# A nanobody interface with Frankia adenosine 5'-phosphosulfate reductase

The starting design was a 121-residue nanobody (VHH) modelled against helices and adjoining loops of adenosine 5'-phosphosulfate reductase from Frankia. Every structure and binding outcome described here was computed rather than measured.

Target sequence: MDAALQARALRAGDDLEGAPAEEILRWAVGEFGTKLAIAASMAEAILVDMLARIRSDVPVVFIDTGYHFPETVGTRDAVAGTYDLPIISARPQLTVVGQDAVYGQDLYRTDPDLCCRMRKVVPLDRALAPYRAWAAGSRRAESPSRAKLRVVDWDARRGKVKIHPLAAWTDEDVERYVAEHGVIVNPLLSDGYDSVGCWPCTRRGAGREGRWVGSIKTECGIH

Starting design: EVQLVESGGGLVQPGGSLRLSCAASGSIYGFDLQAWYRQAPGKGRELVAGITRGGNTNYADSVKGRFTISRDNAKNTLYLQMNSLRPEDTAVYYCAFVKFDDDEGPTIVYWGQGTLVTVSS

This is the structural model for those sequences.
């Protein structure tokens, strides 16, 4: 029964609203210790950089869909070489080739929800199974679906606390932090891509809508 | 458990047509993919055509424009209309219902017994 943990998460979200991102992340580290994980897309490494200043044994989970651009894999490798934090690559059970053989070519086109479940949601669920809480770099400004993100919330589907230390950050806040701390950034962002996911969902364009050009899907069910 | 029974195979001349049917013992609702696979002698099994829960279809390049997958949910039956048949379409055709387990993530495939299609002059 997770009702007590859920109540603490909701109280913390109310108490930490308006707090600096570093304070929120320090709270998460203090509350959960080795039962905390960070999920990172490797578009940029802000949350990883921030975590590395606080603690060295909280893992960074990267969802390795098999569809990533080489630049995204290279960003993960650069992050792994720069920070003394464990990196977990959460991989699907099927390779892309194996998936195509069973479900047909390019499942992301014919059933994007199933493809996302197989390649992102389930691998993340498995990677997060040992942890009581997880954090991600999601921001309210990224899309309408994220406008009401709480800084600390309850992930009912996984029975875990979800933490969004950057929830209140603007694009200007992101740019300032990157410049001030020399944070690793995926090179695709400087090459005219406004949002970077795996290559089937990524196009040049504005915001997260660039990830799903040719589709109405703007969120994956990983949240 | 779902049991699948294919029918409609047989011998046909090049350029001919066949319609395969796959009768399911229970509701076909809830599967992620309903599909036809084929296995030619001495070759591996390959996907021929699939239809998703939402009704989107996918075809192997070798059959596009000649084959049409369809289903009748009320009858729990999957169909493959095969037109303009060629000798290279000769194979055992299997229907399969495919489900991705939401909890554990393995792919579960329910297979029929297969129906032979022979295309020869």
């Amino acid at each position: 029964m997770d009702a007590a943990l859920q109540a603490r998460a909701l109280r913390a979200g109310d108490d930490l609203e308006g707090a600096p991102a570093e304070e929120i992340l320090r709270w998460a580290v203090g509350e959960f210790g080795t039962k905390l994980a960070i999920a990172a897309s490797m578009a940029e490494a802000i949350l990883v950089d921030m975590l590395a200043r606080i603690r060295s044994d909280v893992p960074v989970v990267f969802i390795d869909t098999g569809y990533h651009f080489p630049e995204t894999v290279g960003t993960r490798d650069a992050v792994a070489g720069t920070y003394d934090l464990p990196i977990i690559s959460a991989r699907p059970q099927l390779t892309v080739v194996g998936q195509d053989a069973v479900y047909g070519q390019d499942l992301y086109r014919t059933d994007p929800d199933l493809c996302c479940r197989m390649r992102k949601v389930v691998p993340l669920d498995r990677a997060l199974a040992p942890y009581r809480a997880w954090a991600a770099g999601s921001r309210r400004a990224e899309s309408p679906s994220r406008a009401k993100l709480r800084v600390v919330d309850w992930d009912a589907r996984r029975g875990k606390v979800k933490i969004h230390p950057l929830a209140a950050w603007t694009d200007e806040d992101v740019e300032r932090y990157v410049a001030e701390h020399g944070v690793i950034v995926n090179p695709l962002l400087s090459d005219g891509y406004d949002s970077v996911g795996c290559w089937p969902c990524t196009r040049r364009g504005a915001g997260r809508e660039g990830r799903w050009v040719g589709s109405i899907k703007t969120e994956c069910g990983i949240h | 458990e779902v049991q699948l029974v294919e029918s409609g195979g047989g011998l046909v001349q090049p350029g001919g047509s066949l319609r395969l049917s796959c009768a399911a013992s229970g509701s076909i609702y809830g599967f992620d993919l309903q599909a036809w696979y084929r296995q030619a002698p001495g070759k591996g099994r390959e996907l021929v055509a699939g239809i998703t829960r939402g009704g989107n279809t996918n075809y192997a390049d070798s059959v596009k424009g000649r084959f049409t997958i369809s289903r009748d949910n009320a009858k729990n039956t999957l169909y493959l209309q095969m037109n303009s048949l060629r000798p290279e379409d000769t194979a055992v055709y299997y229907c399969a219902f495919v489900k991705f387990d939401d909890d554990e993530g393995p792919t579960i495939v329910y297979w029929g017994q297969g129906t032979l299609v022979t295309v020869s002059s």

Numbering is sequential along each chain, not by an antibody scheme, and residues belong to the binder unless marked as the target's.

L33 in CDR1 and V98 and T107 in CDR3 gathered around target Y103, while framework Y37 hydrogen-bonded to the backbone of target V102. In CDR2, N56 and N58 bonded to the target backbone at T110 and Q105, respectively. F100 lay against target M118 and V122, D32 and D102 formed salt bridges with target R117, and the E104 backbone bonded to target R126.

## The surface around target Y103 and M118

The first candidate combined N56→Q with V98→I, and predicted binding fell sharply. No reliable pose emerged. Both replacements added a carbon, which may have misaligned the bond to target T110 or crowded target Y103. The starting design remained the parent sequence.

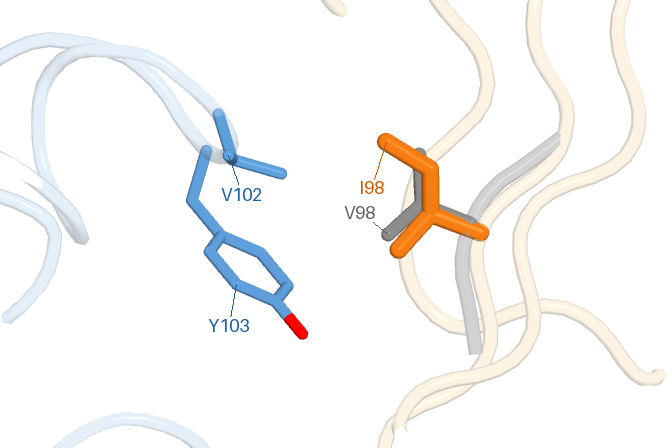
V98→I overlaid on the parent pose near target V102 and Y103, with the old side chain gray, the new one orange and target residues blue. Each close-up shows one of several predicted models, with close polar atoms joined by dashes; the description keeps to bonds found in a majority of the models.

With F100→Y, D102→P and P106→E, the target was predicted to be held more tightly. Y100 kept the contacts with target M118 and V122 and also reached target L114. P102 gave up the salt bridge to target R117, while E106 settled against target Q93. New hydrogen bonds joined the D103 backbone to target R126 and the T107 backbone to target Q93. Relocating the proline may have reshaped CDR3 favorably, although no replacement was isolated. All three were carried forward.

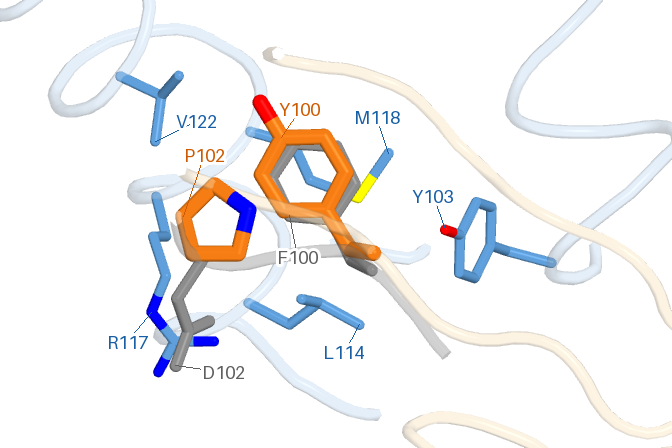
F100→Y and D102→P beside target L114, R117, M118 and V122.

The predicted effect of L33→F and E104→R was an improvement on the new parent sequence. Leucine had contacted target Y103, whereas the broader phenylalanine ring covered target V102 as well. Position 104 kept its backbone bond to target R126, making the added nonpolar packing a plausible explanation, though the charge reversal could have contributed. Both replacements entered the parent sequence.

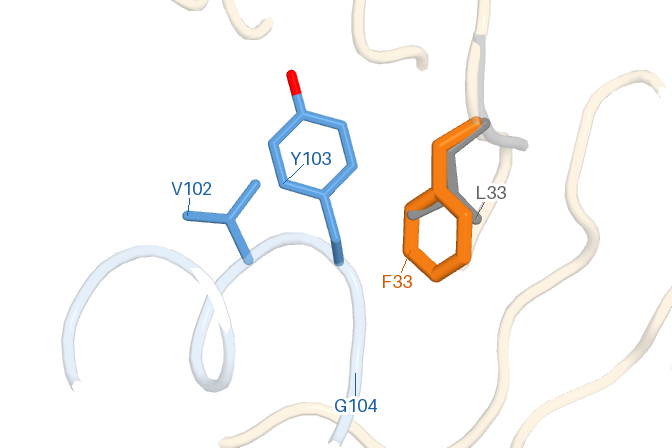
L33→F beside target V102, Y103 and G104.

## The CDR3 loop and its neighbors

Judged against that parent sequence, the candidate with R104→L and V109→I had a modelled hold neither firmer nor looser. The bond to target R126 persisted, as suited an interaction made through the binder's backbone. I109 made fuller contact with target V102 without evident benefit, and neither replacement was kept.

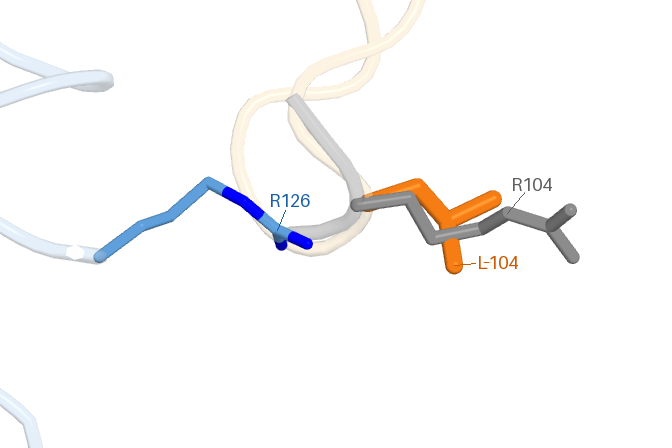
R104→L beside target R126.

When K99→Y, G105→Y and T107→R were applied, predicted binding dropped steeply, and the binder could not be placed with confidence. K99 and G105 had only grazed the target, but T107 had nestled against target L94 and Y103 and hydrogen-bonded to the latter. A long, charged arginine may have fitted poorly there, though either tyrosine could also have interfered.

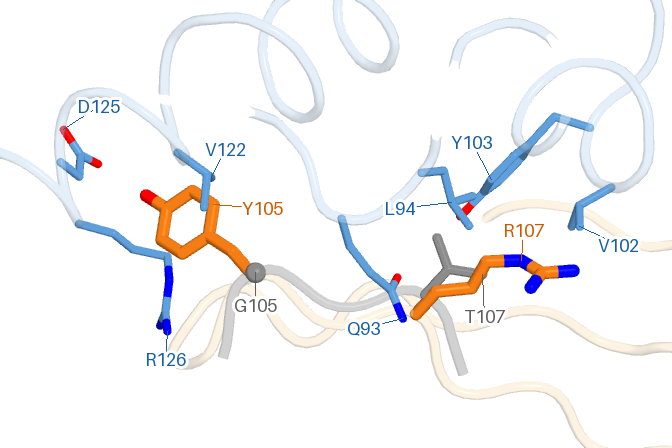
G105→Y and T107→R overlaid on the parent pose near target Q93, L94, Y103 and R126.

With N58→G and G105→L, the target was expected to be held far more weakly. No dependable pose was found. Glycine removed the side chain that had rested on target G104 and bonded to the backbone of target Q105, while leucine added bulk where CDR3 may have needed flexibility.

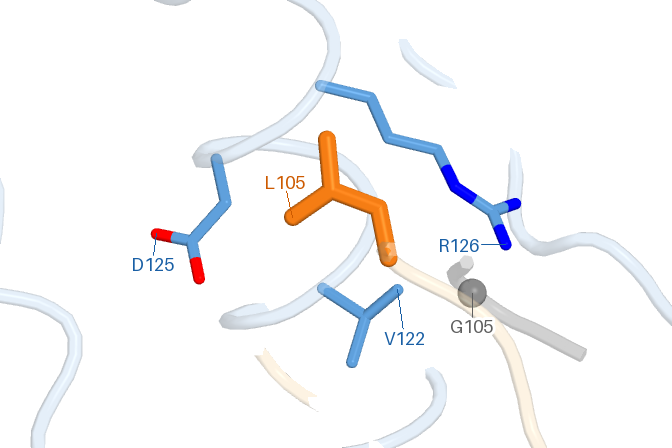
G105→L beside target V122, D125 and R126.

The computed effect of F33→P, Y100→V and P102→A was a large reduction in binding, with the pose left uncertain. In the parent sequence, F33 covered target V102 and Y103, and Y100 spanned target L114, R117, M118 and V122. Losing both rings probably removed much of the nonpolar packing, and the proline changes may also have altered the loops.

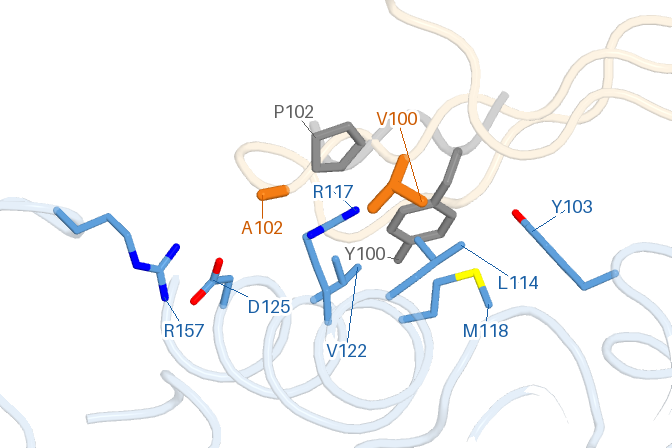
Y100→V and P102→A beside target L114, R117, M118 and V122.

Relative to the parent sequence, the candidate with Y100→I, P102→K and R104→K had a much looser predicted hold. I100 retained target M118 and V122 but no longer reached target L114 or R117. K102 only skimmed the surface, and K104 lost the backbone bond to target R126. CDR2 traded contacts with target T110 for hydrogen bonds to target D111, and D32 regained a salt bridge with target R117. These polar gains apparently did not offset the losses.

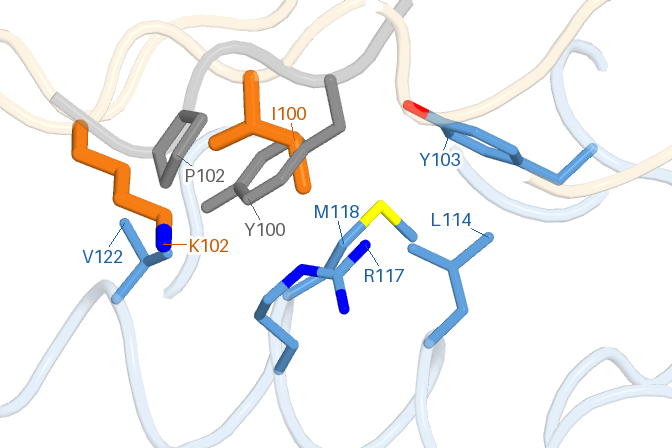
Y100→I and P102→K beside target L114, R117, M118 and V122.

When R104→F, T107→G and V109→A were introduced, computed binding went down markedly. F104 and A109 made no lasting contact, and G107 lost the packing on target L94 and the bonds to target Q93 and Y103. The P102 backbone found target Q93 and R126, but E106 and D103 lost their respective contacts there, suggesting that CDR3 had rearranged.

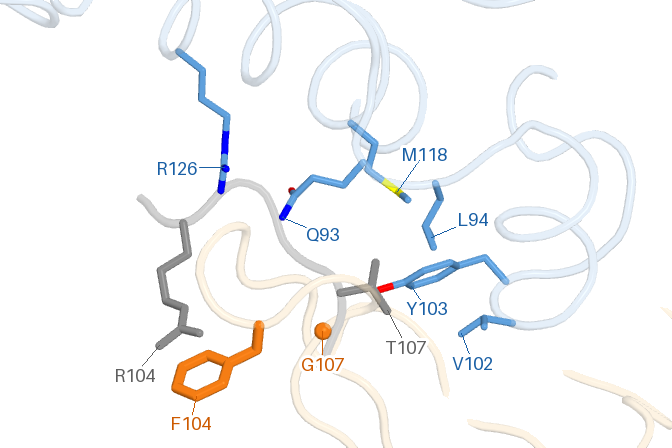
T107→G and R104→F beside target Q93, L94, Y103 and R126.

## The CDR2 edge and the aromatic contacts

With T52→G, N56→H and Y100→H, the target was predicted to be held much more weakly, and no convincing complex formed. T52 had lain against target T110 and D111, and N56 had bonded to the backbone of target T110. Besides disturbing that edge, the candidate put a smaller, more polar ring at position 100, so the cause could not be localized.

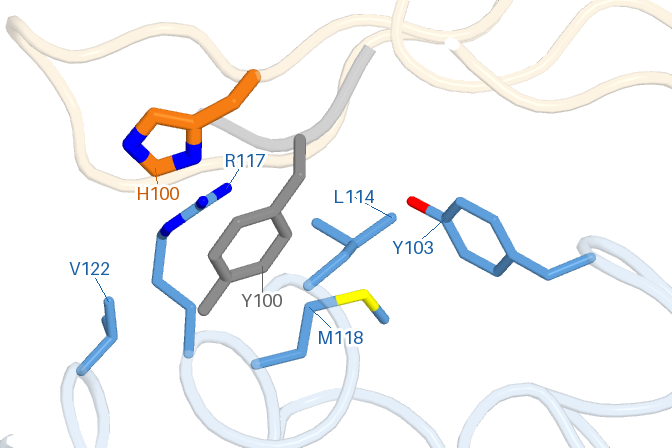
Y100→H overlaid on the parent pose near target L114, R117, M118 and V122.

The effect of F33→Y and V98→Y on predicted binding was a severe reduction, without a trustworthy pose. Both parent residues had pressed against target V102 and Y103. An added hydroxyl and a much larger side chain may have overfilled this shared space.

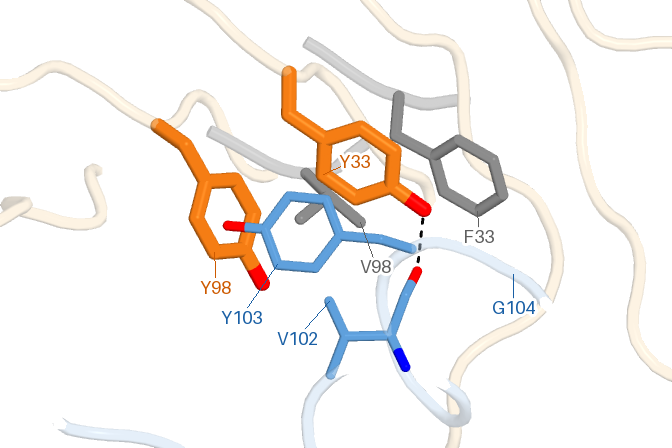
F33→Y and V98→Y beside target V102, Y103 and G104.

Compared with the parent sequence, the candidate with F33→I and E106→H had a looser modelled hold. H106 still lay against target Q93, but I33, like the original leucine, reached target Y103 without covering target V102. Elsewhere, T52 lost target D111 and N58 gained packing on target Q105. The result was consistent with a benefit from phenylalanine at 33, without isolating it.

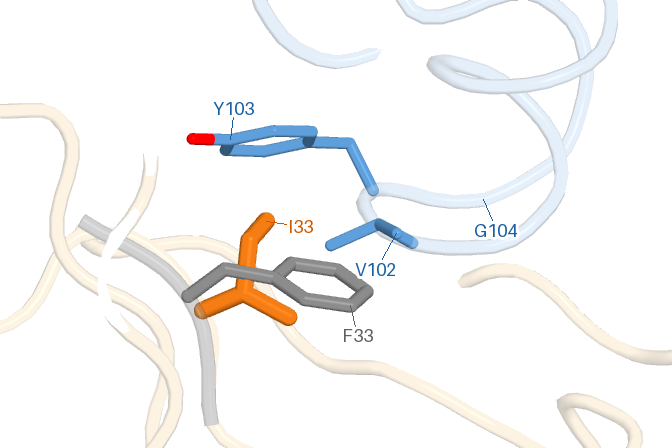
F33→I beside target V102, Y103 and G104.

When N56→D, Y100→R and G105→V were combined, predicted binding declined greatly and the placement became unreliable. Aspartate lacks the amide donor that N56 may have offered the backbone of target T110. Arginine would have brought positive charge near target R117, and valine may have constrained the CDR3 turn.

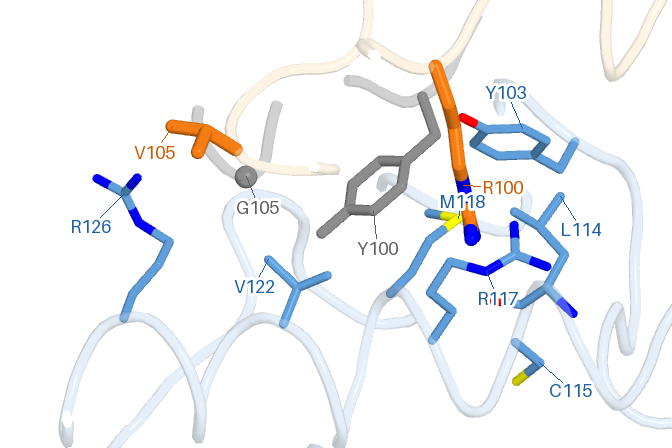
Y100→R and G105→V overlaid on the parent pose near target R117, M118, V122 and R126.

With N58→V and Y100→D, the target was expected to be held far less tightly, and the pose was unresolved. The valine side chain could not hydrogen-bond to the backbone of target Q105. A short, charged aspartate was probably ill suited to target L114, M118 and V122, despite the nearby target R117.

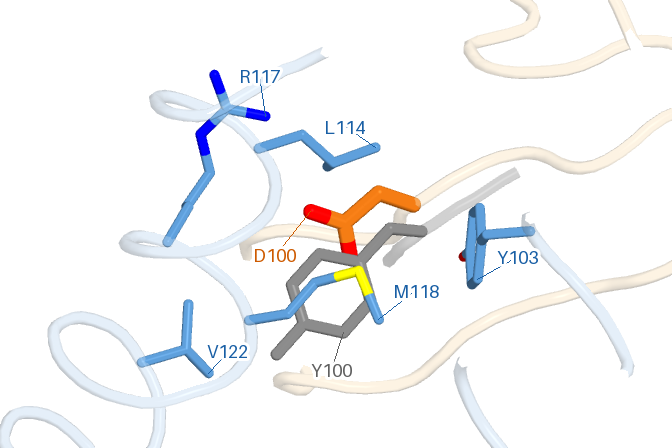
Y100→D overlaid on the parent pose near target L114, R117, M118 and V122.

## CDR3 along target Q93, Y103 and R126

The computed effect of R104→D and G105→W was a reduction in binding. Tryptophan spread over target P92, Q93 and R126, and new hydrogen bonds linked N58 to the backbone of target Y103 and T107 to target Q93. However, positions 103 and 104 lost their backbone bonds to target R126, E106 left target Q93, and F33 left target V102. The large ring appeared to be accommodated at the expense of existing contacts, though D104 may have shared responsibility.

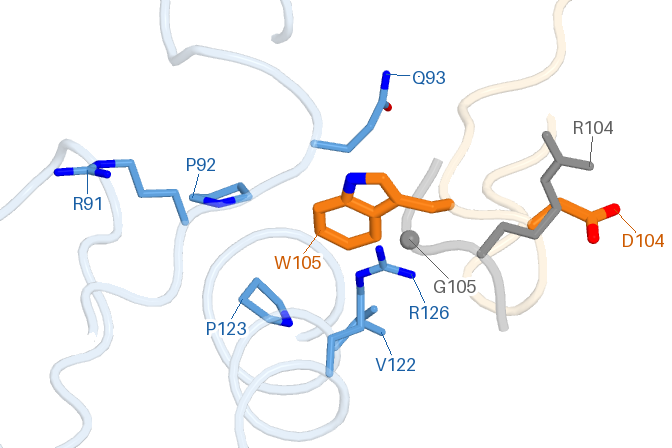
G105→W and R104→D beside target P92, Q93 and R126.

Judged against the parent sequence, the candidate with N56→H, Y100→L and T107→Y had a far looser predicted hold and no well-defined pose. It put the bond to target T110 at risk, removed the ring over target M118, and placed a bulky residue where threonine had fitted against target L94 and Y103. Any of these could have contributed.

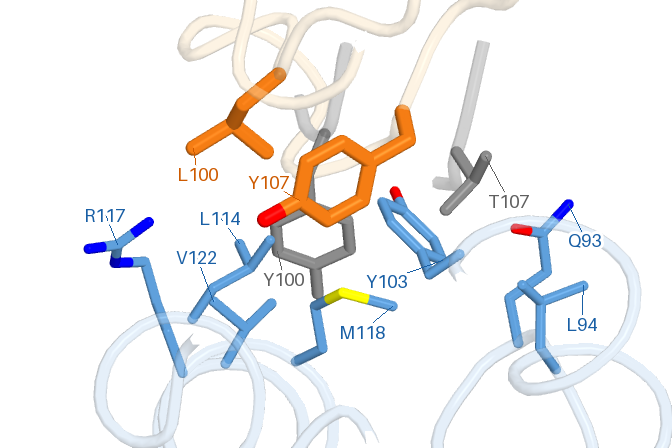
T107→Y and Y100→L overlaid on the parent pose near target L94, Y103, M118 and V122.

When V98→Y and R104→E were applied, predicted binding fell heavily, and no credible placement was obtained. Glutamate at 104 had supported the backbone bond to target R126 in earlier designs. Crowding of target V102 and Y103 by Y98 was therefore the likelier cause.

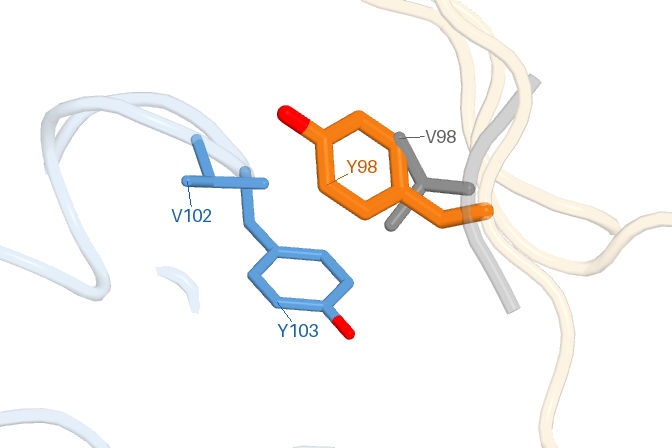
V98→Y overlaid on the parent pose near target V102 and Y103.

## The whole interface

The best design was the third candidate, carrying L33→F, F100→Y, D102→P, E104→R and P106→E. Its interface was modelled with confidence, and its predicted binding was far better than that of the starting design.

Final design: EVQLVESGGGLVQPGGSLRLSCAASGSIYGFDFQAWYRQAPGKGRELVAGITRGGNTNYADSVKGRFTISRDNAKNTLYLQMNSLRPEDTAVYYCAFVKYDPDRGETIVYWGQGTLVTVSS

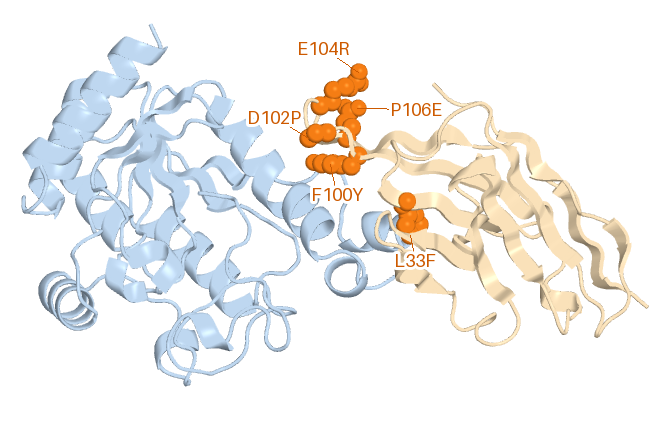
The final complex, with the target pale blue, the binder pale orange and side chains that differ from the start as orange spheres.

The predictions favored a binder that enclosed target V102 and Y103 with phenylalanine at 33, a compact valine at 98, and hydrogen bonds from Y37 and the small, polar T107. They favored tyrosine at 100 across target L114, R117, M118 and V122, with T52 and short amides at 56 and 58 along the CDR2 edge. The preferred CDR3 carried P102 and E106 and offered its backbone to target Q93 and R126. Position 104 accepted arginine or leucine, and salt bridges to target R117 appeared dispensable.

Because replacements were always made in groups, these preferences remained inferences. On that basis, the predictions argued against smaller or charged residues at 100, added bulk at 98 or 105, removing or greatly enlarging the side chain at 107, and giving up F33 or the CDR2 asparagines.